User: The target is methylated-DNA--[protein]-cysteine S-methyltransferase, and the starting design is a 91-residue minibinder.

Target: MKLKGTPLQVKVWKYLMKIPKGKTKTYLEVAKAVGKPKAVRAVANAIGKNPYPIKIPCHRVIRSDGGLGGYSGPGGVKTKKKLLASER

Starting design: SERRLKRYVKRRMERLAERFPEVEQFVDYFADQLDEGDDKRAEGIFEILEDYIKDQAPSSSRFRRILAEFRRIKPYAERFFEAARRRRAHQ

In silico complex, binder last:
């Protein structure tokens, strides 16, 4: 799988691949993990530009308040909700 | 046998993904869960994929073709999932 993107995008996508099924991370936790704790919005944008939804599990990133946030993969937020439920 | 049915469903789903890349990542996840023996999660992914195909079909002739092929696989998948659910209920 070949990842083409900005250095930030690639770093974010590679980190997402480490989130196991049944686990979630918050957008802030992802931002901290990639060394950009003050750039949560830029990290969220990178997550939304994920070129391989499902295989790169961007659906496992949620808001710190427990809300789902967005999902740009196939089927939108409905798919994200269902994927998280099936992974528990 | 349940094992033969599982292999048949997996192969048919993989062939669907070969013809229609639009469903490849769902099918890959589905196949991985079958290989891990997580038949409950595989069933969930199968249902999610069906819902996605159905949502796309009204506005896409390509997804109507995908739905037609998916529906040919579905009875075998349901027989497998029913057998797997019965096995889990006895454990």
């Amino acid at each position: 799988m070949k990842l083409k993107g900005t250095p930030l995008q690639v770093k974010v996508w590679k980190y997402l691949m480490k989130i196991p099924k049944g686990k979630t991370k918050t957008y802030l936790e992802v931002a901290k993990a990639v060394g950009k704790p003050k750039a949560v919005r830029a990290v969220a944008n990178a997550i939304g530009k994920n070129p391989y939804p499902i295989k790169i599990p961007c659906h496992r990133v949620i808001r710190s308040d427990g809300g789902l946030g967005g999902y740009s993969g196939p089927g939108g937020v409905k798919t994200k909700k269902k994927l998280l439920a099936s992974e528990r | 046998s349940e094992r033969r049915l599982k292999r048949y469903v997996k192969r048919r789903m993989e062939r669907l993904a070969e013809r229609f890349p639009e469903v490849e990542q769902f099918v890959d996840y589905f196949a991985d869960q079958l290989d891990e023996g997580d038949d409950k999660r595989a069933e969930g992914i199968f249902e999610i994929l069906e819902d996605y195909i159905k949502d796309q079909a009204p506005s896409s002739s390509r997804f109507r073709r995908i739905l037609a092929e998916f529906r040919r696989i579905k009875p075998y998948a349901e027989r497998f999932f029913e057998a797997a659910r019965r096995r889990r209920a006895h454990q």

How does the design sit on the target?

Expert: All structures and outcomes here are computed, not measured: each verdict on binding comes from scoring a predicted interface.

The binder docks through two helices. On helix 2, Q25 rests against target Y52 and P53, and F26 against target I54, P74 and T79. Binder Y29 lies on target I54 and L83 and hydrogen-bonds to E87. Binder Q33 and E36 meet target K21 with a hydrogen bond and a salt bridge, respectively.

On helix 3, R41 lies beside target K21, despite their shared positive charge, and hydrogen-bonds to the backbone of target S86 and E87. Binder I48 leans on target K82 and L83, and binder Y52 on target P74 and G75. Salt bridges join binder D51 to target K82 and binder D55 to target K78.

User: Call the best design so far the template. What happens when a candidate carries the binder edits E50->R and S61->R?

Expert: It is inferior by the score, so the starting design remains the template. Neither E50 on helix 3 nor S61 on helix 4 has a steady target contact, yet with both arginines the binder cannot be placed with confidence. Added positive charge may suit this lysine-rich target poorly, but the contacts offer no explanation, and neither edit can be singled out.

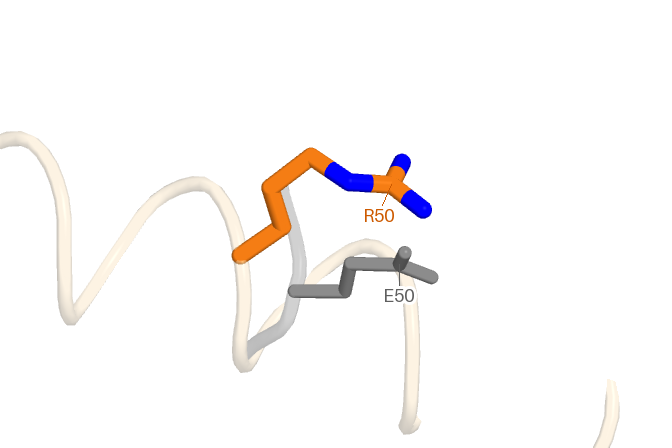
Close-up of E50->R, with the old side chain gray and the new one orange; target residues, blue in these views, are too distant to appear here. Here and below, any dashes link polar atoms that lie close in one sampled model; a bond that most other predictions lack is treated as absent in the text.

User: What about D28->E, on helix 2?

Expert: The candidate is level with the template by the score, and the edit is not kept. Binder D28 has no lasting partner, whereas the longer glutamate forms a salt bridge with target K55. Exposed charge pairs often gain little over their contacts with water, which may apply here.

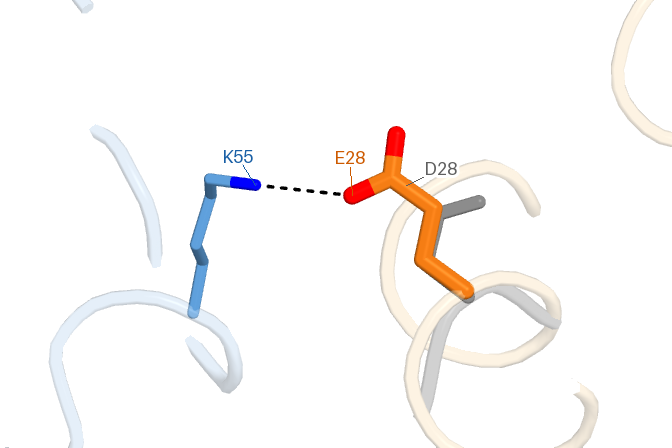
Binder edit D28->E, with target K55.

User: And F20->Y together with G44->A?

Expert: This pair is superior by the score, and both edits enter the template. Binder position 20, in a loop, makes no steady target contact with either ring. On helix 3, A44 grazes target S86, where glycine has no regular contact, while binder R41 loses its hydrogen bond to the backbone of target E87. Alanine favors a helix more than glycine does and may steady this one, but the gain could come from either edit.

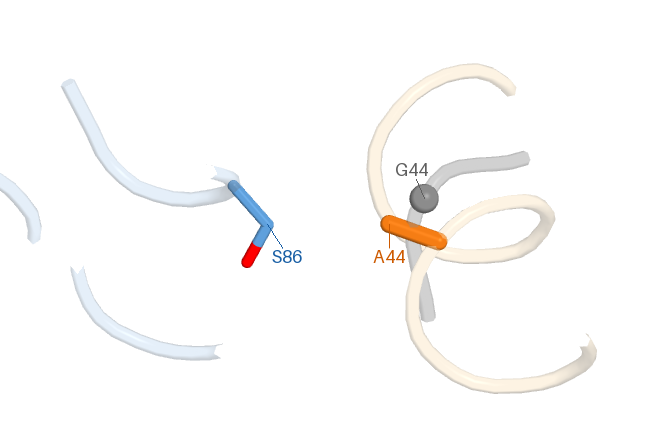
Binder edit G44->A, with target S86.

User: How does D28->E fare on this template?

Expert: By the score it is about even, so D28 stays. The glutamate again reaches target K55, and binder Q25 now touches that lysine too. Extra contacts do not necessarily strengthen predicted binding.

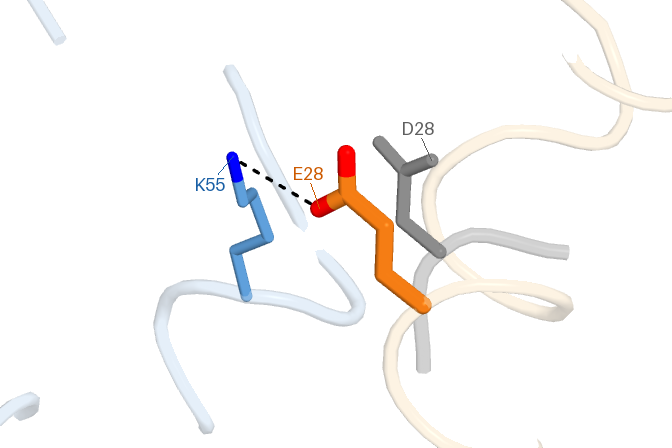
Close-up of D28->E and target K55.

User: What do I48->V and Y52->H do together on helix 3?

Expert: They make the candidate far inferior by the score, and both are dropped. In the template, binder I48 covers target K82 and L83, and binder Y52 covers target P74 and G75. With both shortened, no reliable docking emerges. Lost nonpolar contact is a plausible cause, though each edit's share is unknown.

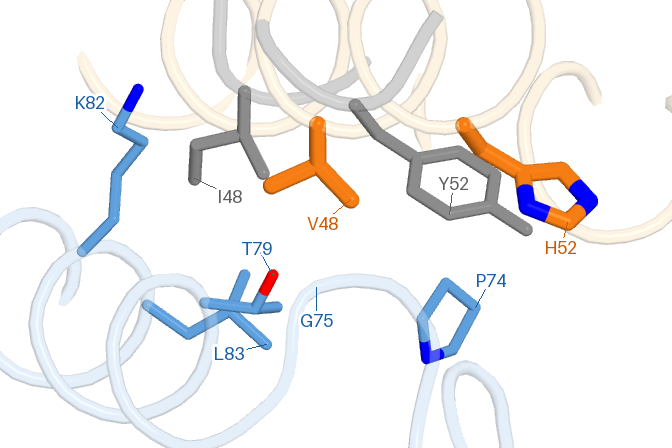
Binder edits I48->V and Y52->H, with target P74, G75, T79, K82 and L83.

User: What comes of F26->Y?

Expert: The result is inferior by the score, so F26 remains. Its ring sits against target I54 and P74, and with tyrosine the binder's placement becomes uncertain. The only addition is a hydroxyl, which may lack room or a hydrogen-bond partner in this largely nonpolar spot.

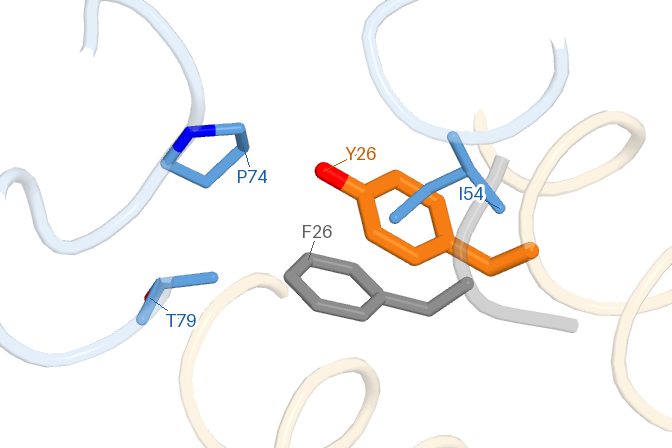
Binder edit F26->Y, with target I54, P74 and T79.

User: And next door, Q25->P?

Expert: That candidate is far superior by the score and becomes the template. Proline touches target I54, as glutamine does in the preceding template, and binder Q33 gains contact with target K21. Such small shifts hardly explain so large a gain. Proline restricts the backbone and is often well tolerated near a helix's start, so it may help set helix 2 in position.

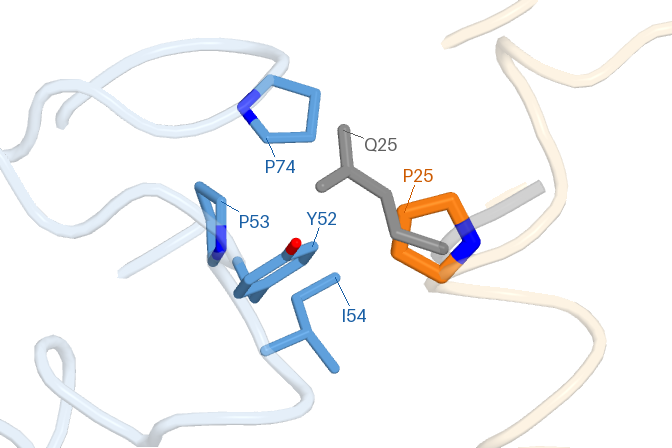
Binder edit Q25->P, with target Y52, P53, I54 and P74.

User: Farther along helix 2, how does Q33->V do?

Expert: By the score it is inferior, and it is set aside. Glutamine rests on target K21, while valine holds no steady contact. Binder R41 also regains its hydrogen bond to the backbone of target E87 but stops lying against S86. A nonpolar side chain that branches near the backbone may suit neither the helix nor this charged neighborhood.

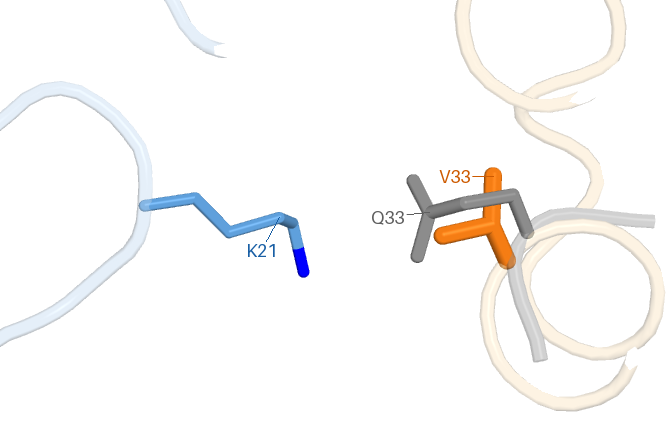
Binder edit Q33->V, with target K21.

User: What does F26->V give?

Expert: It gives a candidate far inferior by the score, leaving the template unchanged. Binder F26 spans target I54, P74 and T79, and with valine the prediction settles on no dependable arrangement. Valine is probably too short to cover that patch. Taken with the tyrosine result, this suggests a preference for a large, wholly nonpolar side chain.

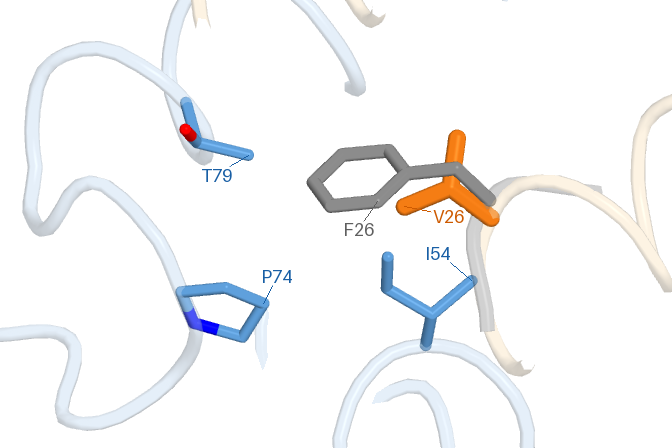
F26->V laid onto the template's pose, with target I54, P74 and T79.

User: How about I48->Y?

Expert: This edit is far inferior by the score and is discarded. Isoleucine fits against target K82 and L83, whereas the tyrosine candidate has no trustworthy pose. The space beside the target's helix may be too tight for a long ring with a polar tip.

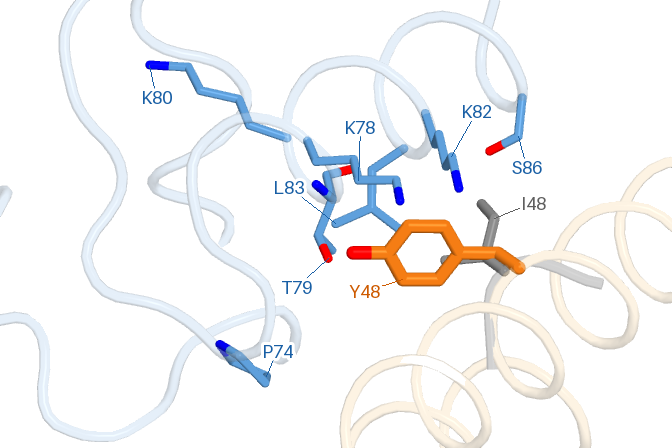
I48->Y laid onto the template's pose, with target residues including T79, K82, L83 and S86.

User: What happens with Q33->N?

Expert: The candidate is superior by the score, so N33 joins the template. Glutamine lies against target K21, while the shorter asparagine only brushes it. More contact is therefore not the explanation. A compact, neutral amide may simply fit more easily among the side chains around that lysine.

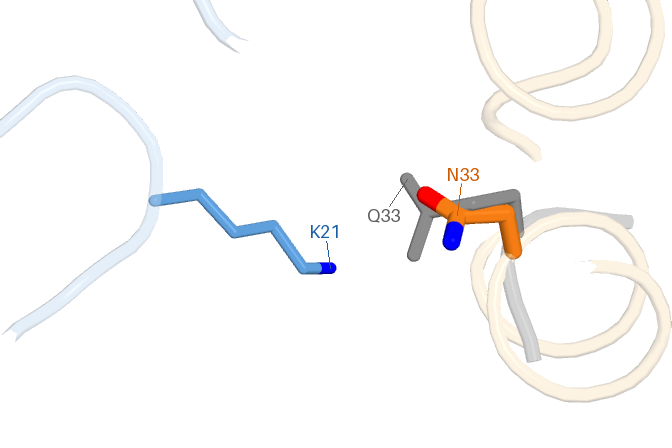
Binder edit Q33->N, with target K21.

User: And R41->Y, on helix 3?

Expert: It is far inferior by the score, and R41 is retained. Arginine touches target K21, S86 and E87 and hydrogen-bonds to the backbone of S86. Tyrosine removes the like-charge pairing with K21, yet the binder no longer docks convincingly. Arginine's reach and hydrogen bonding at the end of the target's helix seem to outweigh any repulsion.

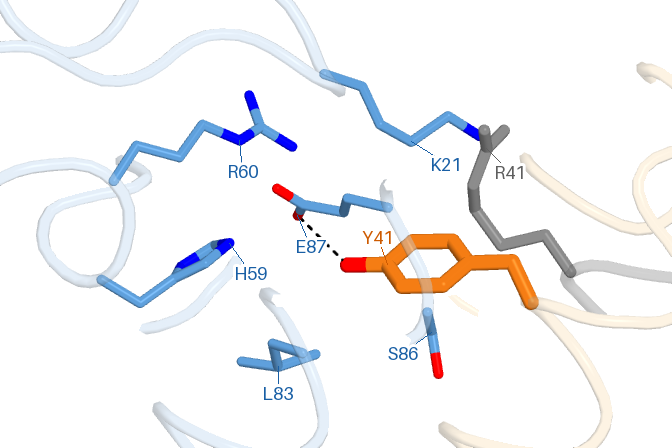
Binder edit R41->Y, with target residues including K21, R60, S86 and E87.

User: What is the effect of Y29->L, on helix 2?

Expert: By the score the candidate is far inferior, so the template stands. Binder Y29 contacts target K21, I54, L83 and E87 and hydrogen-bonds to R60 and E87. Leucine keeps only I54.

The nearby charges also rearrange. Binder D38 replaces E36 as the salt-bridge partner of target K21, and binder R41 pairs with target E87 while approaching the positive target R60. These new pairings apparently cannot replace the ring and its hydroxyl.

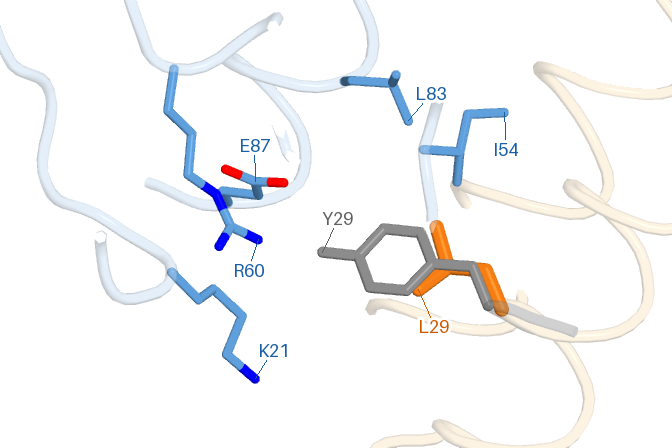
Binder edit Y29->L, with target K21, I54, R60, L83 and E87.

User: And Y29->A?

Expert: Alanine is inferior by the score and is not adopted. It too keeps only target I54. Binder D38 and R41 gain salt bridges to target K21 and E87, respectively, but R41 lets go of target S86, and binder P25 shifts from target I54 to P74. Both replacements point to the value of tyrosine's contacts, though it is unclear why alanine costs less than leucine.

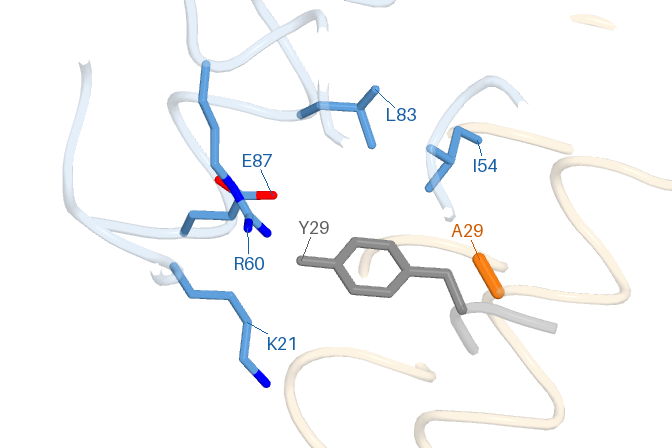
Binder edit Y29->A, with target K21, I54, R60, L83 and E87.

User: What about combining R41->D and D51->Y?

Expert: The combination is far inferior by the score, and neither edit carries forward. In the template, binder R41 holds the backbone of target S86 and binder D51 pairs with target K82; the candidate cannot be reliably positioned. Aspartate cannot donate arginine's hydrogen bond and may repel target E87, while tyrosine cannot form the salt bridge. Either or both could be responsible.

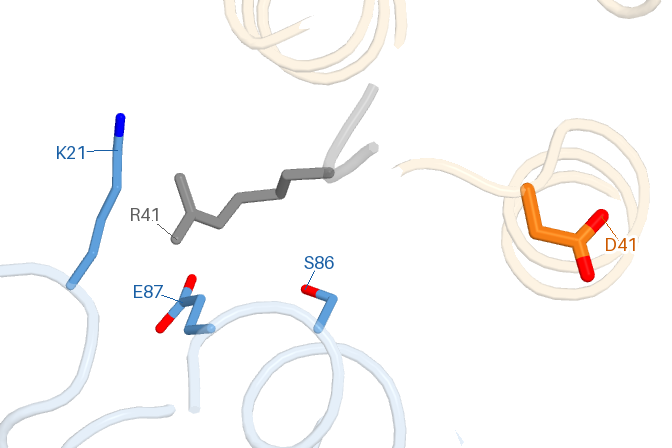
R41->D laid onto the template's pose, with target K21, S86 and E87.

User: How does D55->E, on helix 3, compare?

Expert: It is essentially tied by the score, so the template keeps D55. Both acids form a salt bridge with target K78, whose flexible side chain probably accommodates the difference in length.

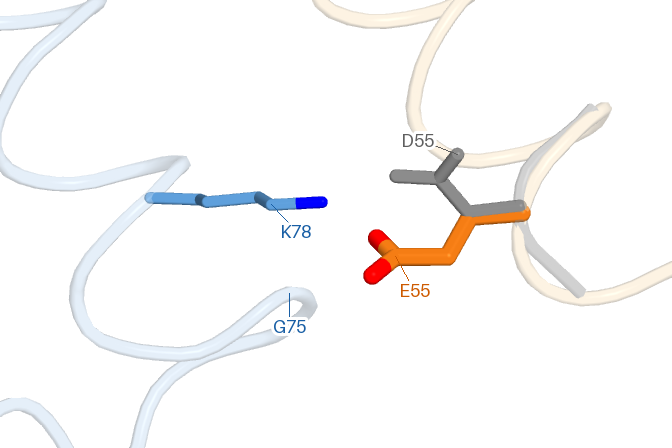
Binder edit D55->E, with target G75 and K78.

User: What does N33->W do?

Expert: It leaves the candidate far inferior by the score, and N33 stays. Tryptophan presses against target K21, which asparagine only skims, and binder Y29 and R41 both lose contact with that lysine. R41 gains hydrogen bonds to the backbone of target E87 and R88. The bulky ring appears to win its contact at its neighbors' expense.

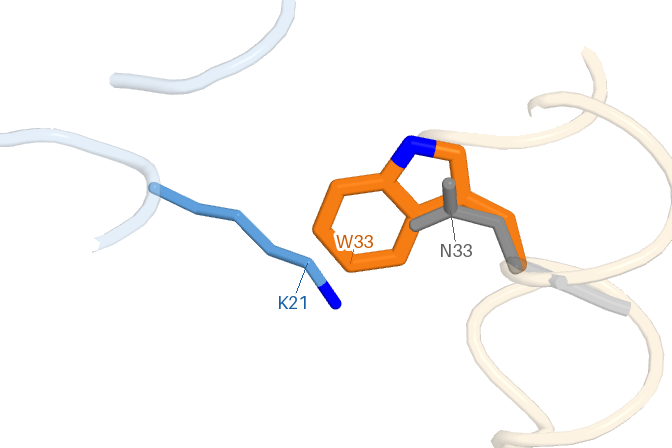
Binder edit N33->W, with target K21.

User: And N33->D?

Expert: Aspartate is far inferior by the score and is not kept. Asparagine's light touch on target K21 gives way to an uncertain pose, although an acid might be expected to pair with lysine. The contacts do not explain this. Another negative charge may be unwelcome near binder E36 and target E87.

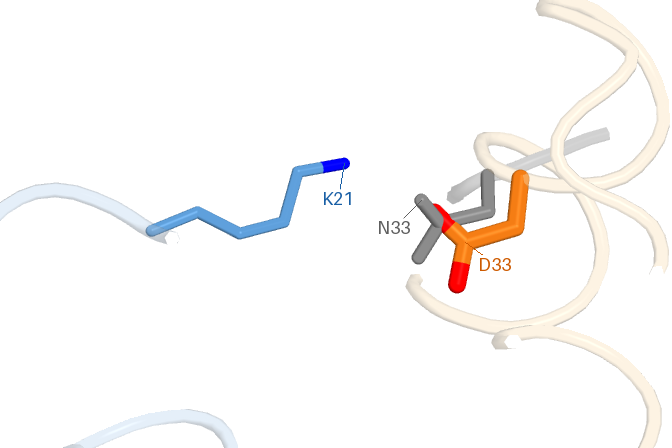
Binder edit N33->D, with target K21.

User: Which design is best overall?

Expert: It is the template carrying F20->Y, Q25->P, Q33->N and G44->A. It is far superior to the starting design by the score, and its interface is predicted with confidence.

Final design: SERRLKRYVKRRMERLAERYPEVEPFVDYFADNLDEGDDKRAEAIFEILEDYIKDQAPSSSRFRRILAEFRRIKPYAERFFEAARRRRAHQ

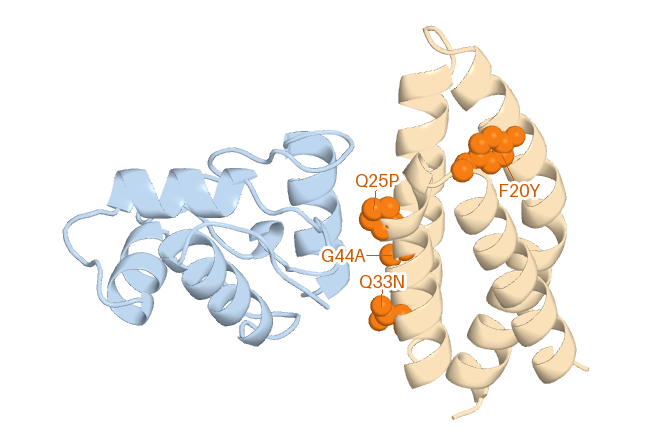
The whole final complex, with the target pale blue, the binder pale orange and the side chains that differ from the start as orange spheres.

User: What does this target want from a binder?

Expert: The predictions favor a closely fitted nonpolar center. Binder F26 supplies a plain aromatic ring for target I54, P74 and T79. Binder Y29 supplies a ring for target I54 and L83, plus a hydroxyl for R60 and E87. Binder I48 fits an aliphatic side chain against target K82 and L83, and binder Y52 covers target P74 and G75, though its contribution is never isolated.

Around that center, they favor arginine at binder position 41, reaching the backbone of target S86. Binder acids at 36, 51 and 55 face target K21, K82 and K78, with either acid serving at 55. Proline at binder position 25 and a small neutral amide at 33 improve predicted binding, as do Y20 and A44 taken together.

In the binder, the predictions argue against shrinking F26 or Y29, adding a hydroxyl at 26, placing tyrosine at 41 or 48, putting valine, tryptophan or aspartate at 33, and introducing arginines at both 50 and 61. They favor preserving the central contacts and refining the residues beside them over simply adding more contacts.